The site on this target poses a mixed chemical problem. Part of it is a greasy patch on helices, where a binder must bury oily side chains to gain anything. Beside that runs the edge of a β-strand, whose backbone can pair with a strand from a partner. Around both sit charged residues of either sign, so a charge that suits one spot can be repelled a short distance away. A good binder has to satisfy all three features at once.

The target is an ATPase from Anaerovibrio lipolyticus, possibly one domain of the full protein. The binder is a small protein of 78 residues, with a strand that lies along the target's edge and two helices that cover the greasy patch. The structures and the effects on binding are all computed: they are presumably sensible guesses from a structure prediction model, and nothing here is measured.

Target sequence: MENVIFLELLRRWGEVYVGKVDNLEVDFVAVQNGEPCYYQVAYTVIDDDGSILKRELAPLKRIKDYNKRFLITMDLAPKMSHDGITQIYALDWLMSGRS

Starting binder sequence: GKEKIEFKKIKITFKTFIKILNFLLKLYKKVKYNKDLRFFIIFFLQELIDEVDSNPDLSPDEANEVKEMITDVLKEVQ

Predicted starting complex, target first:
């Protein structure tokens, strides 16, 4: 899953990196014209205590700029926001770039 | 560090392509009756051939094996 998201990001933006902030890893940083956009990718963030969701959001919350931040999952749910971080269903995200 | 983010380059290896193909086959079996998603998988696989040809991290033998696998998957999903 993450490797498909990576290649689709590369196709859309041309530059994609792994990000590191403090001791935390940001799965992907897509860059165009020097402007980054940040992505976390997980198959699911649903668990009994919300610990997966907290872990996935933590690197994105650490970044102090105003660039867009996304969490992409296979969880079938409406598009939603976590304090300015947009969660989106992976197949909806993939199709939105090719419609 | 505080707010400064470091960027690290990503390599696309032979294992990366195998993981992609396995995921796309799994996805195809789930969504093959959705015309738009099936079409996305076909186009993604066609573009993946170009990524193999341009990839500096693959040996010639690895590139040929991956392209053969992509072609076989394309035959199955078309």
């Amino acid at each position: 899953m993450e490797n498909v998201i990576f290649l689709e990001l590369l196709r859309r933006w041309g530059e994609v990196y792994v990000g590191k902030v403090d001791n935390l890893e940001v799965d992907f940083v897509a860059v165009q014209n020097g402007e980054p956009c940040y992505y976390q990718v997980a198959y699911t963030v649903i668990d009994d205590d919300g610990s997966i969701l907290k872990r996935e959001l933590a690197p994105l919350k650490r970044i102090k700029d105003y660039n867009k931040r996304f969490l992409i999952t296979m969880d079938l749910a409406p598009k939603m926001s976590h304090d300015g971080i947009t969660q989106i269903y992976a197949l909806d995200w993939l199709m939105s770039g090719r419609s | 560090g505080k707010e400064k983010i470091e960027f690290k380059k990503i390599k696309i290896t032979f294992k990366t392509f195998i993981k992609i193909l396995n995921f796309l086959l799994k996805l195809y079996k789930k969504v093959k009756y959705n015309k738009d998603l099936r079409f996305f998988i076909i186009f993604f696989l066609q573009e993946l051939i170009d990524e193999v040809d341009s990839n500096p991290d693959l040996s010639p033998d690895e590139a040929n094996e991956v392209k053969e696998m992509i072609t076989d998957v394309l035959k199955e999903v078309q």

In the starting design, binder strand residues E6 and K8 pair through their backbones with target K20 and V18. Binder I20, F23 and F44 cover target V4 and its neighbors, while L27, L37 and F40 reach target L91, L94 and M95. Each design below changes the best design so far.

## Design 1: position 7 on the strand

Problem: F7 sits on the binder's first strand, against target Y17 and V29. The mutation is F7→I, which swaps an aromatic ring for a smaller, branched greasy side chain. Does the strand need the ring?

Solution: The mutation is predicted to be tolerated, with no clear change, and the best design so far stays as it is. I7 still touches target Y17 and V29. Both side chains are greasy, which probably explains why the swap matters so little.

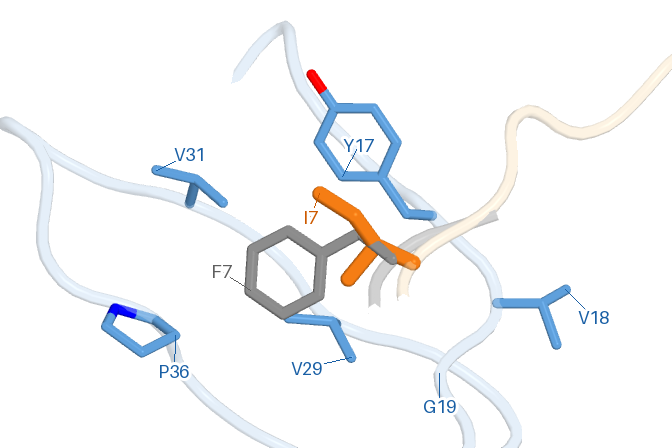
F7→I in close-up, with the old side chain in gray, the new one in orange and target residues, including Y17 and V29, in blue. Only one of the repeated predictions is pictured each time, with dashes for its possible hydrogen bonds; the text counts only contacts that most of the models share.

## Design 2: positions 3, 27 and 37

Problem: Three mutations come together: E3→D in the loop before the strand, L27→F on helix 1 and L37→K on helix 2. E3 lies against target K64, L27 against target L91, and L37 against target L91 and M95. Can the site take all three?

Solution: The combination is predicted to be badly damaging, so it is dropped. D3 now sits near target D22, a like charge. F27 keeps L91 and adds target M74, while K37 keeps L91 but loses M95. A charged lysine in a greasy spot is a plausible cost, though the three mutations cannot be separated.

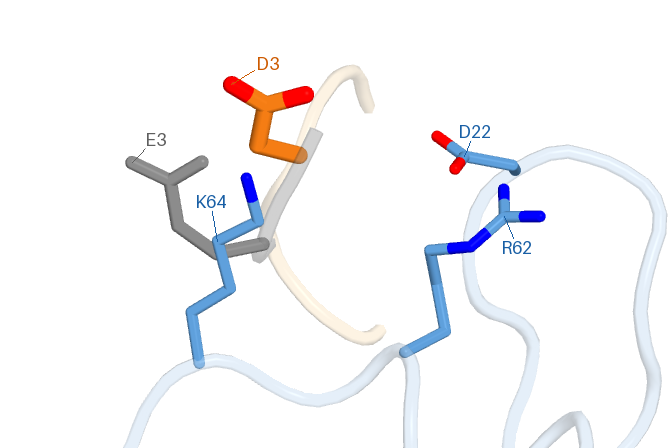
E3→D in close-up, with target D22, R62 and K64.

## Design 3: position 19 on helix 1

Problem: K19 is on helix 1 and makes only slight contact with target N3. The mutation is K19→S, trading a long charged side chain for a short polar one. Is that a loss of reach or a better fit?

Solution: The design is predicted to bind more tightly and becomes the best design so far. S19 forms a hydrogen bond to target N3. A small polar side chain beside a polar asparagine is the likely reason, and since K19→S is the only mutation, the predicted gain belongs to it.

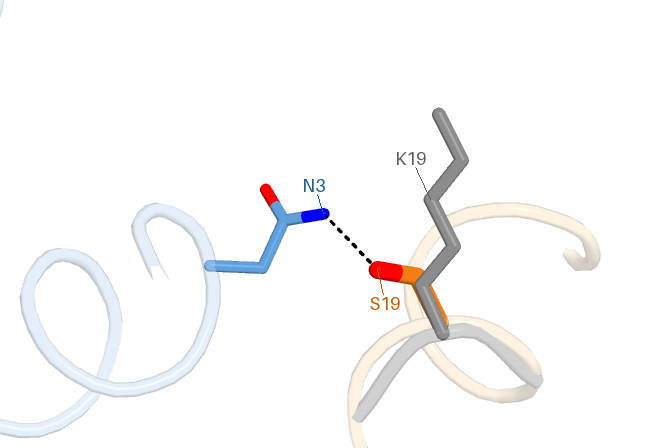
K19→S in close-up, with target N3.

## Design 4: positions 5, 8 and 43

Problem: The mutations are I5→V, K8→R and F43→D. I5, in the loop before the strand, touches target G19, V26, Y38 and I63. K8 pairs through its backbone with target V18, but its positive side chain lies close to target K20. F43, on helix 2, rests on target R98. What happens when all three change?

Solution: A predicted gain follows, and this becomes the best design so far. V5 keeps G19, Y38 and I63. R8 keeps the backbone pairing and adds a salt bridge with target E25, while D43 makes only slight contact with R98. The new salt bridge probably helps, but the share of each mutation is unknown.

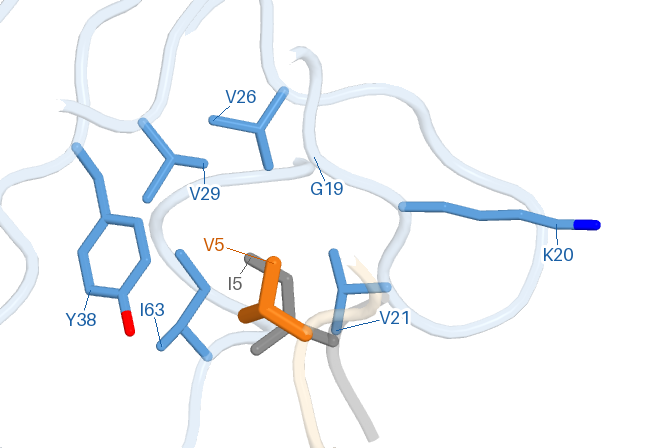
I5→V in close-up, with target G19, Y38 and I63 among the residues shown.

## Design 5: positions 6, 24 and 37

Problem: Here E6→M falls on the strand, L24→F on helix 1 and L37→F on helix 2. E6 pairs with target K20 through its backbone, L24 touches target V4, and L37 touches target L91 and M95. Do larger or greasier side chains help?

Solution: The trio is predicted to bind more weakly, and the best design so far stands. All three new residues keep the contacts of the old ones. Binder K2 even gains target R62 and I63, while binder E51 loses target L7. These contacts do not explain the predicted loss.

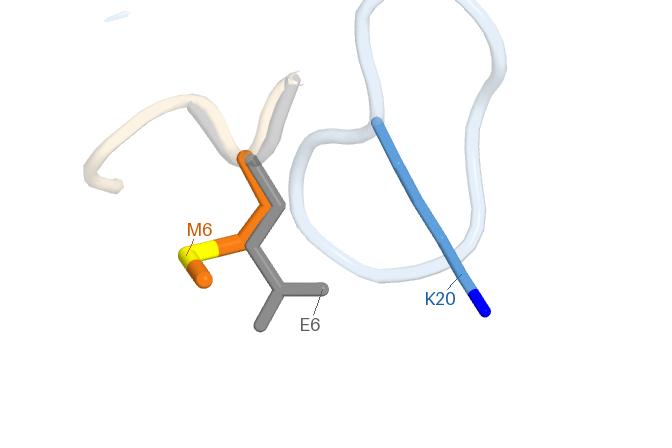
E6→M in close-up, with target K20.

## Design 6: positions 2, 3 and 39

Problem: Two prolines enter the leading loop, K2→P and E3→P, along with F39→S on helix 2. K2 touches target K64, E3 sits near the like charge of target D22, and F39 has no steady contact with the target. Does the loop depend on its charges?

Solution: The three mutations together are predicted to be tolerated, with no clear change, and are not carried forward. P2 has only slight contact with K64, whereas P3 now touches target V21, as does binder V5. Losing the repulsion between E3 and D22 may balance the weaker hold on K64.

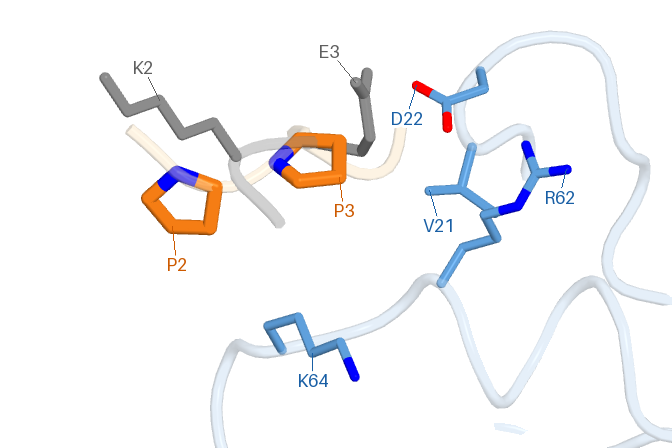
K2→P and E3→P in close-up, with target V21, D22, R62 and K64.

## Design 7: positions 20 and 48

Problem: I20 faces the target from helix 1 and covers N3, V4 and L7. L48, on helix 2, touches target L7 only lightly. The mutations are I20→R and L48→I. Can a long charged side chain take over a greasy contact?

Solution: This design is predicted to be far worse, and the best design so far is unchanged. R20 still reaches target N3, V4 and L7, so the contact list hides the problem. I48 has no steady contact, and binder L37 loses target L91. Placing a positive charge against greasy V4 and L7 is the likely cost, though L48→I is not ruled out.

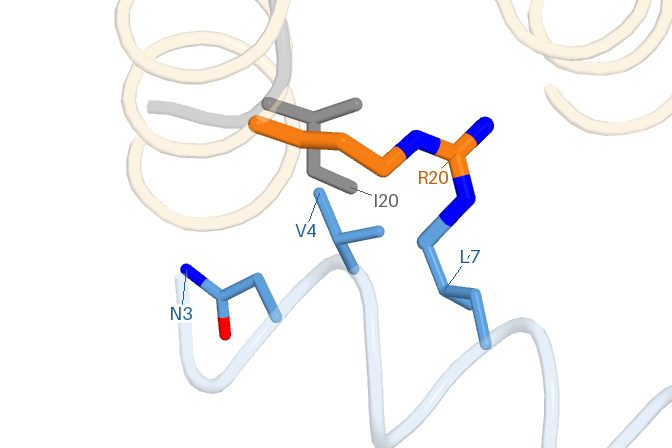
I20→R in close-up, with target N3, V4 and L7.

## Design 8: positions 7 and 40

Problem: Two aromatic rings give way to smaller greasy side chains, F7→I on the strand and F40→L on helix 2. In the best design so far, F7 touches target Y17, V29 and V31, and F40 touches target L94, M95 and R98. Are the rings themselves important?

Solution: The pair is predicted to make no real difference, so the best design so far stays. I7 keeps Y17 and V29 but gives up V31, and L40 keeps all three of its neighbors. Greasy character seems to be preserved at both positions, which fits the flat result.

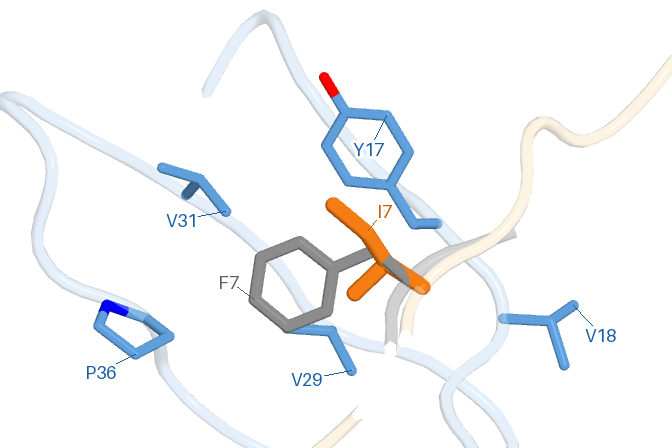
F7→I in close-up, with target Y17, V29 and V31 among the residues shown.

## Design 9: position 7 alone

Problem: The mutation is F7→I by itself, now in the best design so far, where F7 touches target Y17, V29 and V31. Does the improved background make the ring matter more?

Solution: Again the mutation is predicted to be tolerated, and the best design so far does not change. I7 touches Y17 and V29. Elsewhere, binder K2 gains target R62 and I63, and binder E3 pairs with R62 through the backbone. A greasy side chain of either shape appears to be enough here.

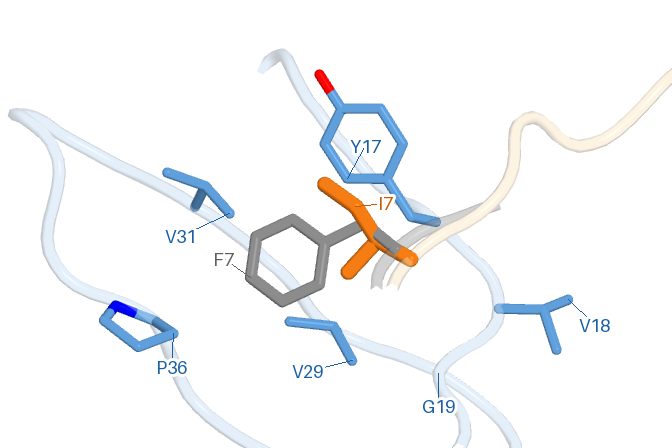
F7→I in close-up in the improved background, with target Y17, V29 and V31 among the residues shown.

## Design 10: positions 39 and 44

Problem: Both mutations are on helix 2. F39→S changes a residue with no steady target contact, and F44→L changes one that covers target V4 and L7. Will a smaller greasy side chain still fill the space at position 44?

Solution: The design is predicted to bind more weakly and is set aside. S39 still touches nothing steadily, and L44 makes only slight contact with target E8 and R98, losing V4 and L7. The smaller size of leucine may explain the lost contact, but this pair alone does not show which mutation is responsible.

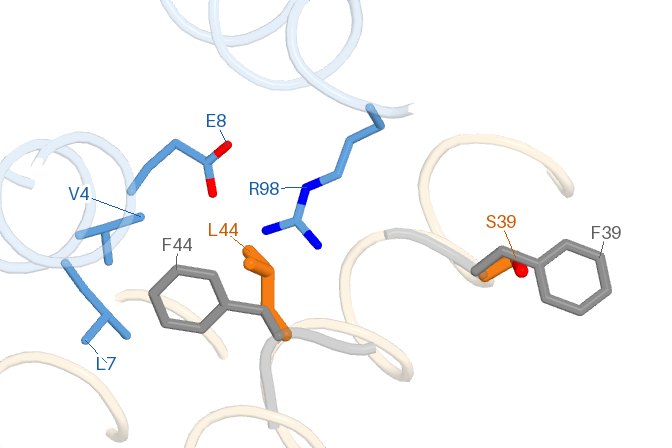
F39→S and F44→L in close-up, with target V4, L7, E8 and R98.

## Design 11: positions 3, 40 and 47

Problem: The mutations are E3→P in the loop, and F40→L and E47→T on helix 2. E3 sits near target D22, a like charge. F40 touches target L94, M95 and R98. E47 forms salt bridges with target R11 and R98 but also lies near target E8. Is a charge needed at 47?

Solution: No clear change is predicted, and the best design so far remains. P3 has no steady contact, while L40 keeps its neighbors. T47 touches R11 and hydrogen-bonds to R98, and binder D43 now forms a salt bridge with R98. That new salt bridge may make up for the charge lost at 47.

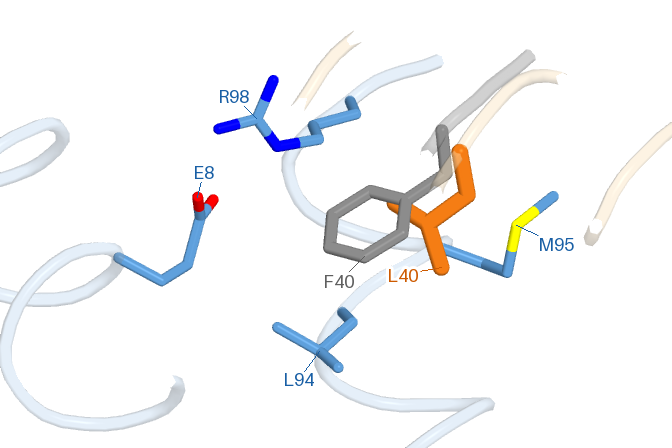
F40→L in close-up, with target E8, L94, M95 and R98.

## Design 12: positions 20, 27 and 36

Problem: On helix 1, I20→D replaces a residue that covers target N3, V4 and L7, and L27→N one that touches target L91. On helix 2, D36→E extends a side chain that lightly meets target M95. Can polar groups serve on this face?

Solution: The combination is predicted to be severely damaging and goes no further. The model does not settle on a reliable placement for the binder, so no new contacts can be read. Putting a negative charge and a polar amide where greasy side chains were is a likely cause, with the blame undivided.

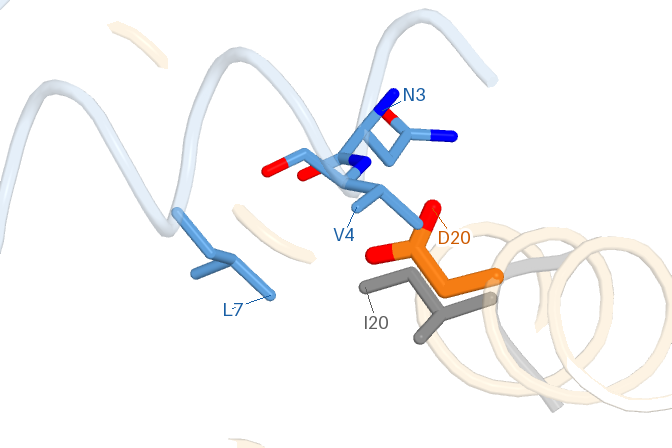
I20→D in close-up, with target N3, V4 and L7.

## Design 13: positions 20 and 23

Problem: Helix 1 carries both mutations, I20→M and F23→D. I20 covers target N3, V4 and L7, and F23 touches target M1 and V4. One change keeps a greasy side chain and the other brings in a charge. How do they balance?

Solution: They are predicted to be tolerated together, with about the same binding, so the best design so far stays. M20 keeps all three neighbors. D23 loses V4 but still touches M1, and its side chain hydrogen-bonds to M1's backbone. That bond may offset the lost greasy contact.

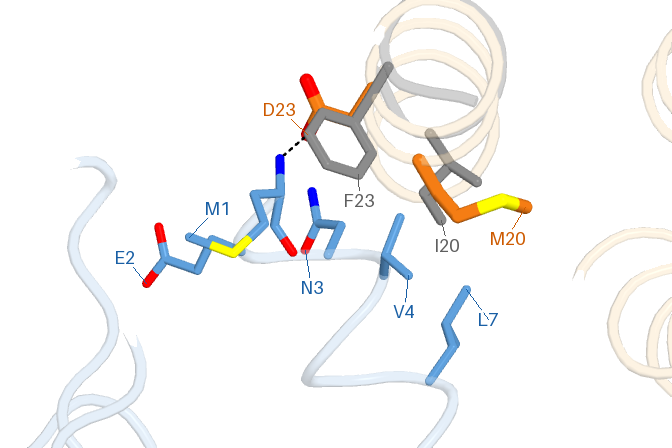
I20→M and F23→D in close-up, with target M1, N3, V4 and L7 among the residues shown.

## Design 14: positions 2, 8 and 40

Problem: Three side chains become uncharged and polar: K2→Q in the loop, R8→N on the strand and F40→Q on helix 2. K2 touches target K64. R8 pairs with target V18 and forms a salt bridge with target E25. F40 touches target L94, M95 and R98. Is polarity alone enough?

Solution: A large predicted loss follows, and the mutations are not kept. Q2 has only slight contact with K64, N8 keeps the backbone pairing but loses the salt bridge, and Q40 loses L94. Losing a charge pair and a greasy contact together probably hurts, but no single mutation can be blamed.

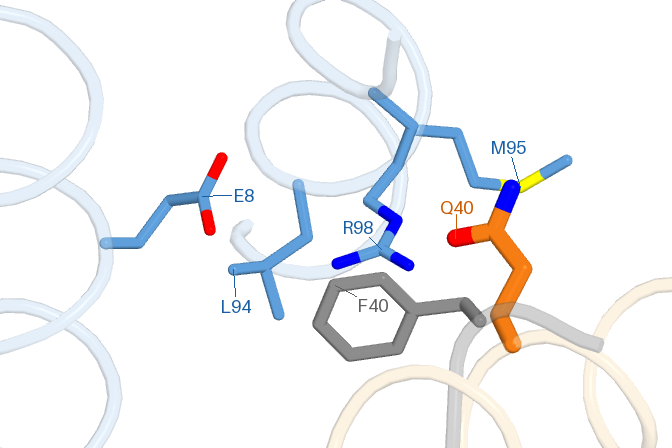
F40→Q in close-up, with target E8, L94, M95 and R98.

## Design 15: position 44 alone

Problem: F44→L is the only mutation. F44, on helix 2, covers target V4 and L7. How much does this one side chain matter?

Solution: The mutation is predicted to be strongly damaging, and the best design so far holds. L44 makes only slight contact with target E8. New contacts from the binder's leading loop to target R62 and I63 do not make up for it. Leucine is smaller than phenylalanine and probably leaves the greasy patch less covered.

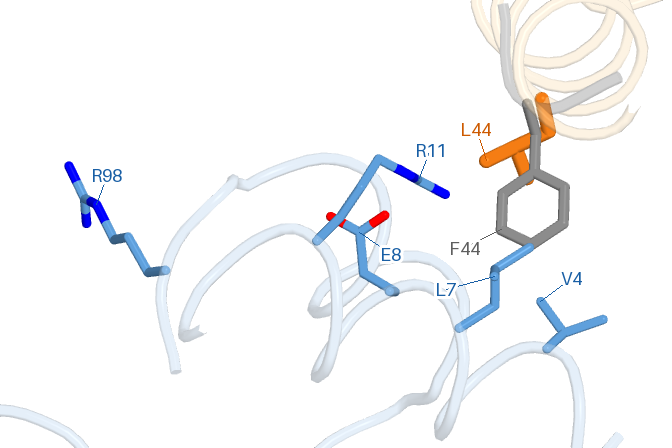
F44→L in close-up, with target V4, L7, E8, R11 and R98.

## Design 16: positions 23 and 44

Problem: F23→I on helix 1 joins F44→L on helix 2. F23 touches target M1 and V4, and F44 covers target V4 and L7. Can two smaller greasy side chains settle together where the rings were?

Solution: The pair is predicted to bind far more weakly and is dropped. I23 keeps V4 but loses M1, and L44 touches target L7 and E8. Binder S19 also loses its hydrogen bond to target N3. Less greasy bulk is a reasonable explanation. F44→L is costly by itself in Design 15, so the effect of F23→I stays unclear.

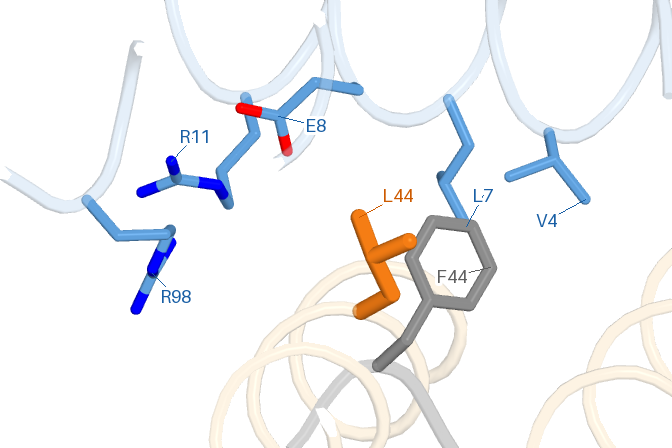
F44→L in close-up beside the F23→I change, with target V4, L7, E8, R11 and R98.

## Design 17: positions 2 and 40

Problem: K2→I makes the loop greasier, and F40→Y adds a hydroxyl to a ring on helix 2. K2 touches target K64, and F40 touches target L94, M95 and R98. Is an extra polar group useful at position 40?

Solution: The design is predicted to be damaging, by a plain margin, and the best design so far is kept. I2 has no steady contact. Y40 hydrogen-bonds to target E8 and keeps L94 and M95, but loses R98. The new hydrogen bond evidently does not repay the other changes, and the contacts do not show which mutation costs more.

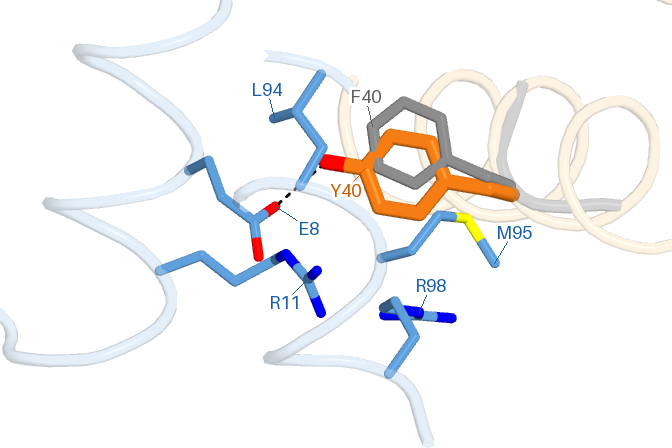
F40→Y in close-up, with target E8, L94, M95 and R98 among the residues shown.

## Design 18: positions 5 and 36

Problem: V5→T alters the loop before the strand, and D36→N removes a charge on helix 2. V5 touches target G19, Y38 and I63, while D36 lightly meets target M95. Can threonine, similar in size to valine, stand in for it?

Solution: The two mutations are predicted to bind more weakly, and neither is carried forward. T5 makes only slight contact with target K20 and V21, although N36 touches M95 more firmly. Threonine is more polar than valine, which probably suits the contact with Y38 and I63 less well.

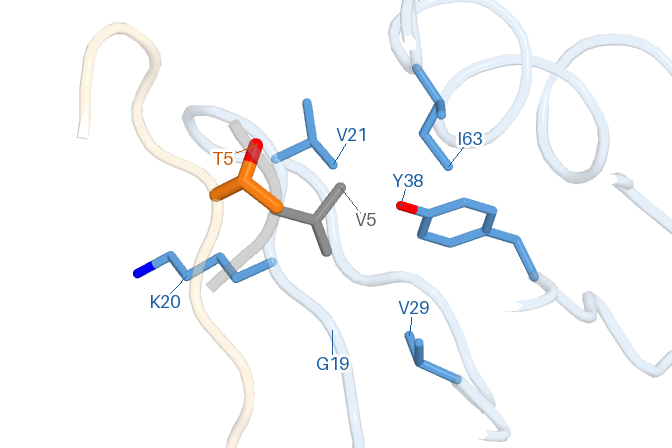
V5→T in close-up, with target G19, K20, V21, Y38 and I63 among the residues shown.

## Design 19: positions 20 and 39

Problem: I20→M on helix 1 meets F39→S on helix 2. I20 covers target N3, V4 and L7, and F39 has no steady target contact. Does this pairing of a flexible greasy side chain and a small polar one change anything?

Solution: The pair is predicted to be advantageous and becomes the best design so far. M20 keeps N3, V4 and L7, and S39 still touches nothing steadily. Binder F23 gains target Y43 and F40 gains target E8, but F40 loses M95 and F44 loses V4. M20 stays greasy, which suits its place, yet these mixed contacts do not fully explain the gain.

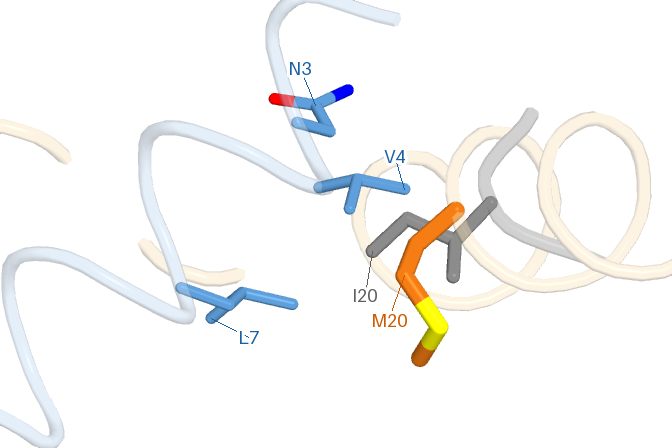
I20→M in close-up, with target N3, V4 and L7.

## The overall best design

The last design is the best overall. It carries I5→V, K8→R, K19→S, I20→M, F39→S and F43→D, and is predicted to bind far more tightly than the starting design.

Final binder sequence: GKEKVEFRKIKITFKTFISMLNFLLKLYKKVKYNKDLRSFIIDFLQELIDEVDSNPDLSPDEANEVKEMITDVLKEVQ

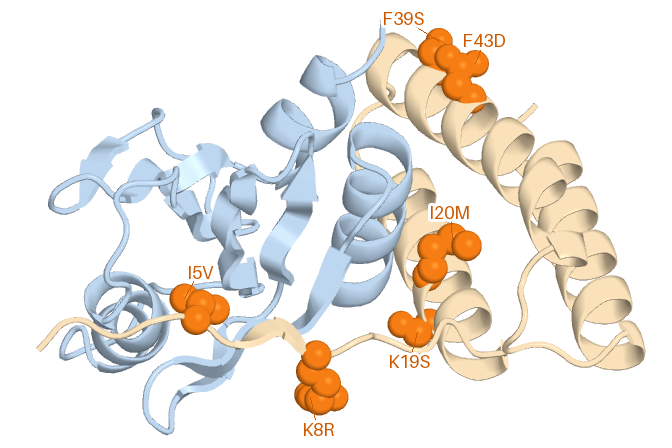
The whole final complex, with the target in pale blue, the binder in pale orange and the side chains that differ from the start as orange spheres.

## What this target wants from a binder

The predictions favor a greasy core on the two helices. Position 44 gives the clearest lesson: phenylalanine is preferred, and leucine is costly even as the only mutation. Position 20, facing target N3, V4 and L7, favors isoleucine or methionine. Both designs with a charge there fare far worse, though other mutations accompany it. Position 40 accepts phenylalanine or leucine, while glutamine and tyrosine appear only in weaker combinations.

Along the strand, the predictions favor keeping the backbone pairing with target V18 and K20. Position 7 needs only a greasy side chain, since isoleucine does as well as phenylalanine. Position 8 seems to suit arginine, which can pair with target E25, and position 5 seems to suit valine over threonine. Both of these rest on combined mutations.

Small polar contacts have a place at the edges. Serine at 19, beside target N3, is a predicted gain that stands on its own. Aspartate at 23 is tolerated alongside methionine at 20, so that position is less strict than 44. The loop at positions 2 and 3 accepts prolines in the combination tried.

What the predictions advise against is shrinking the ring at 44, placing charge against the greasy helix patch, and trusting contact lists alone: R20 touches the same target residues as I20, yet its design fares far worse.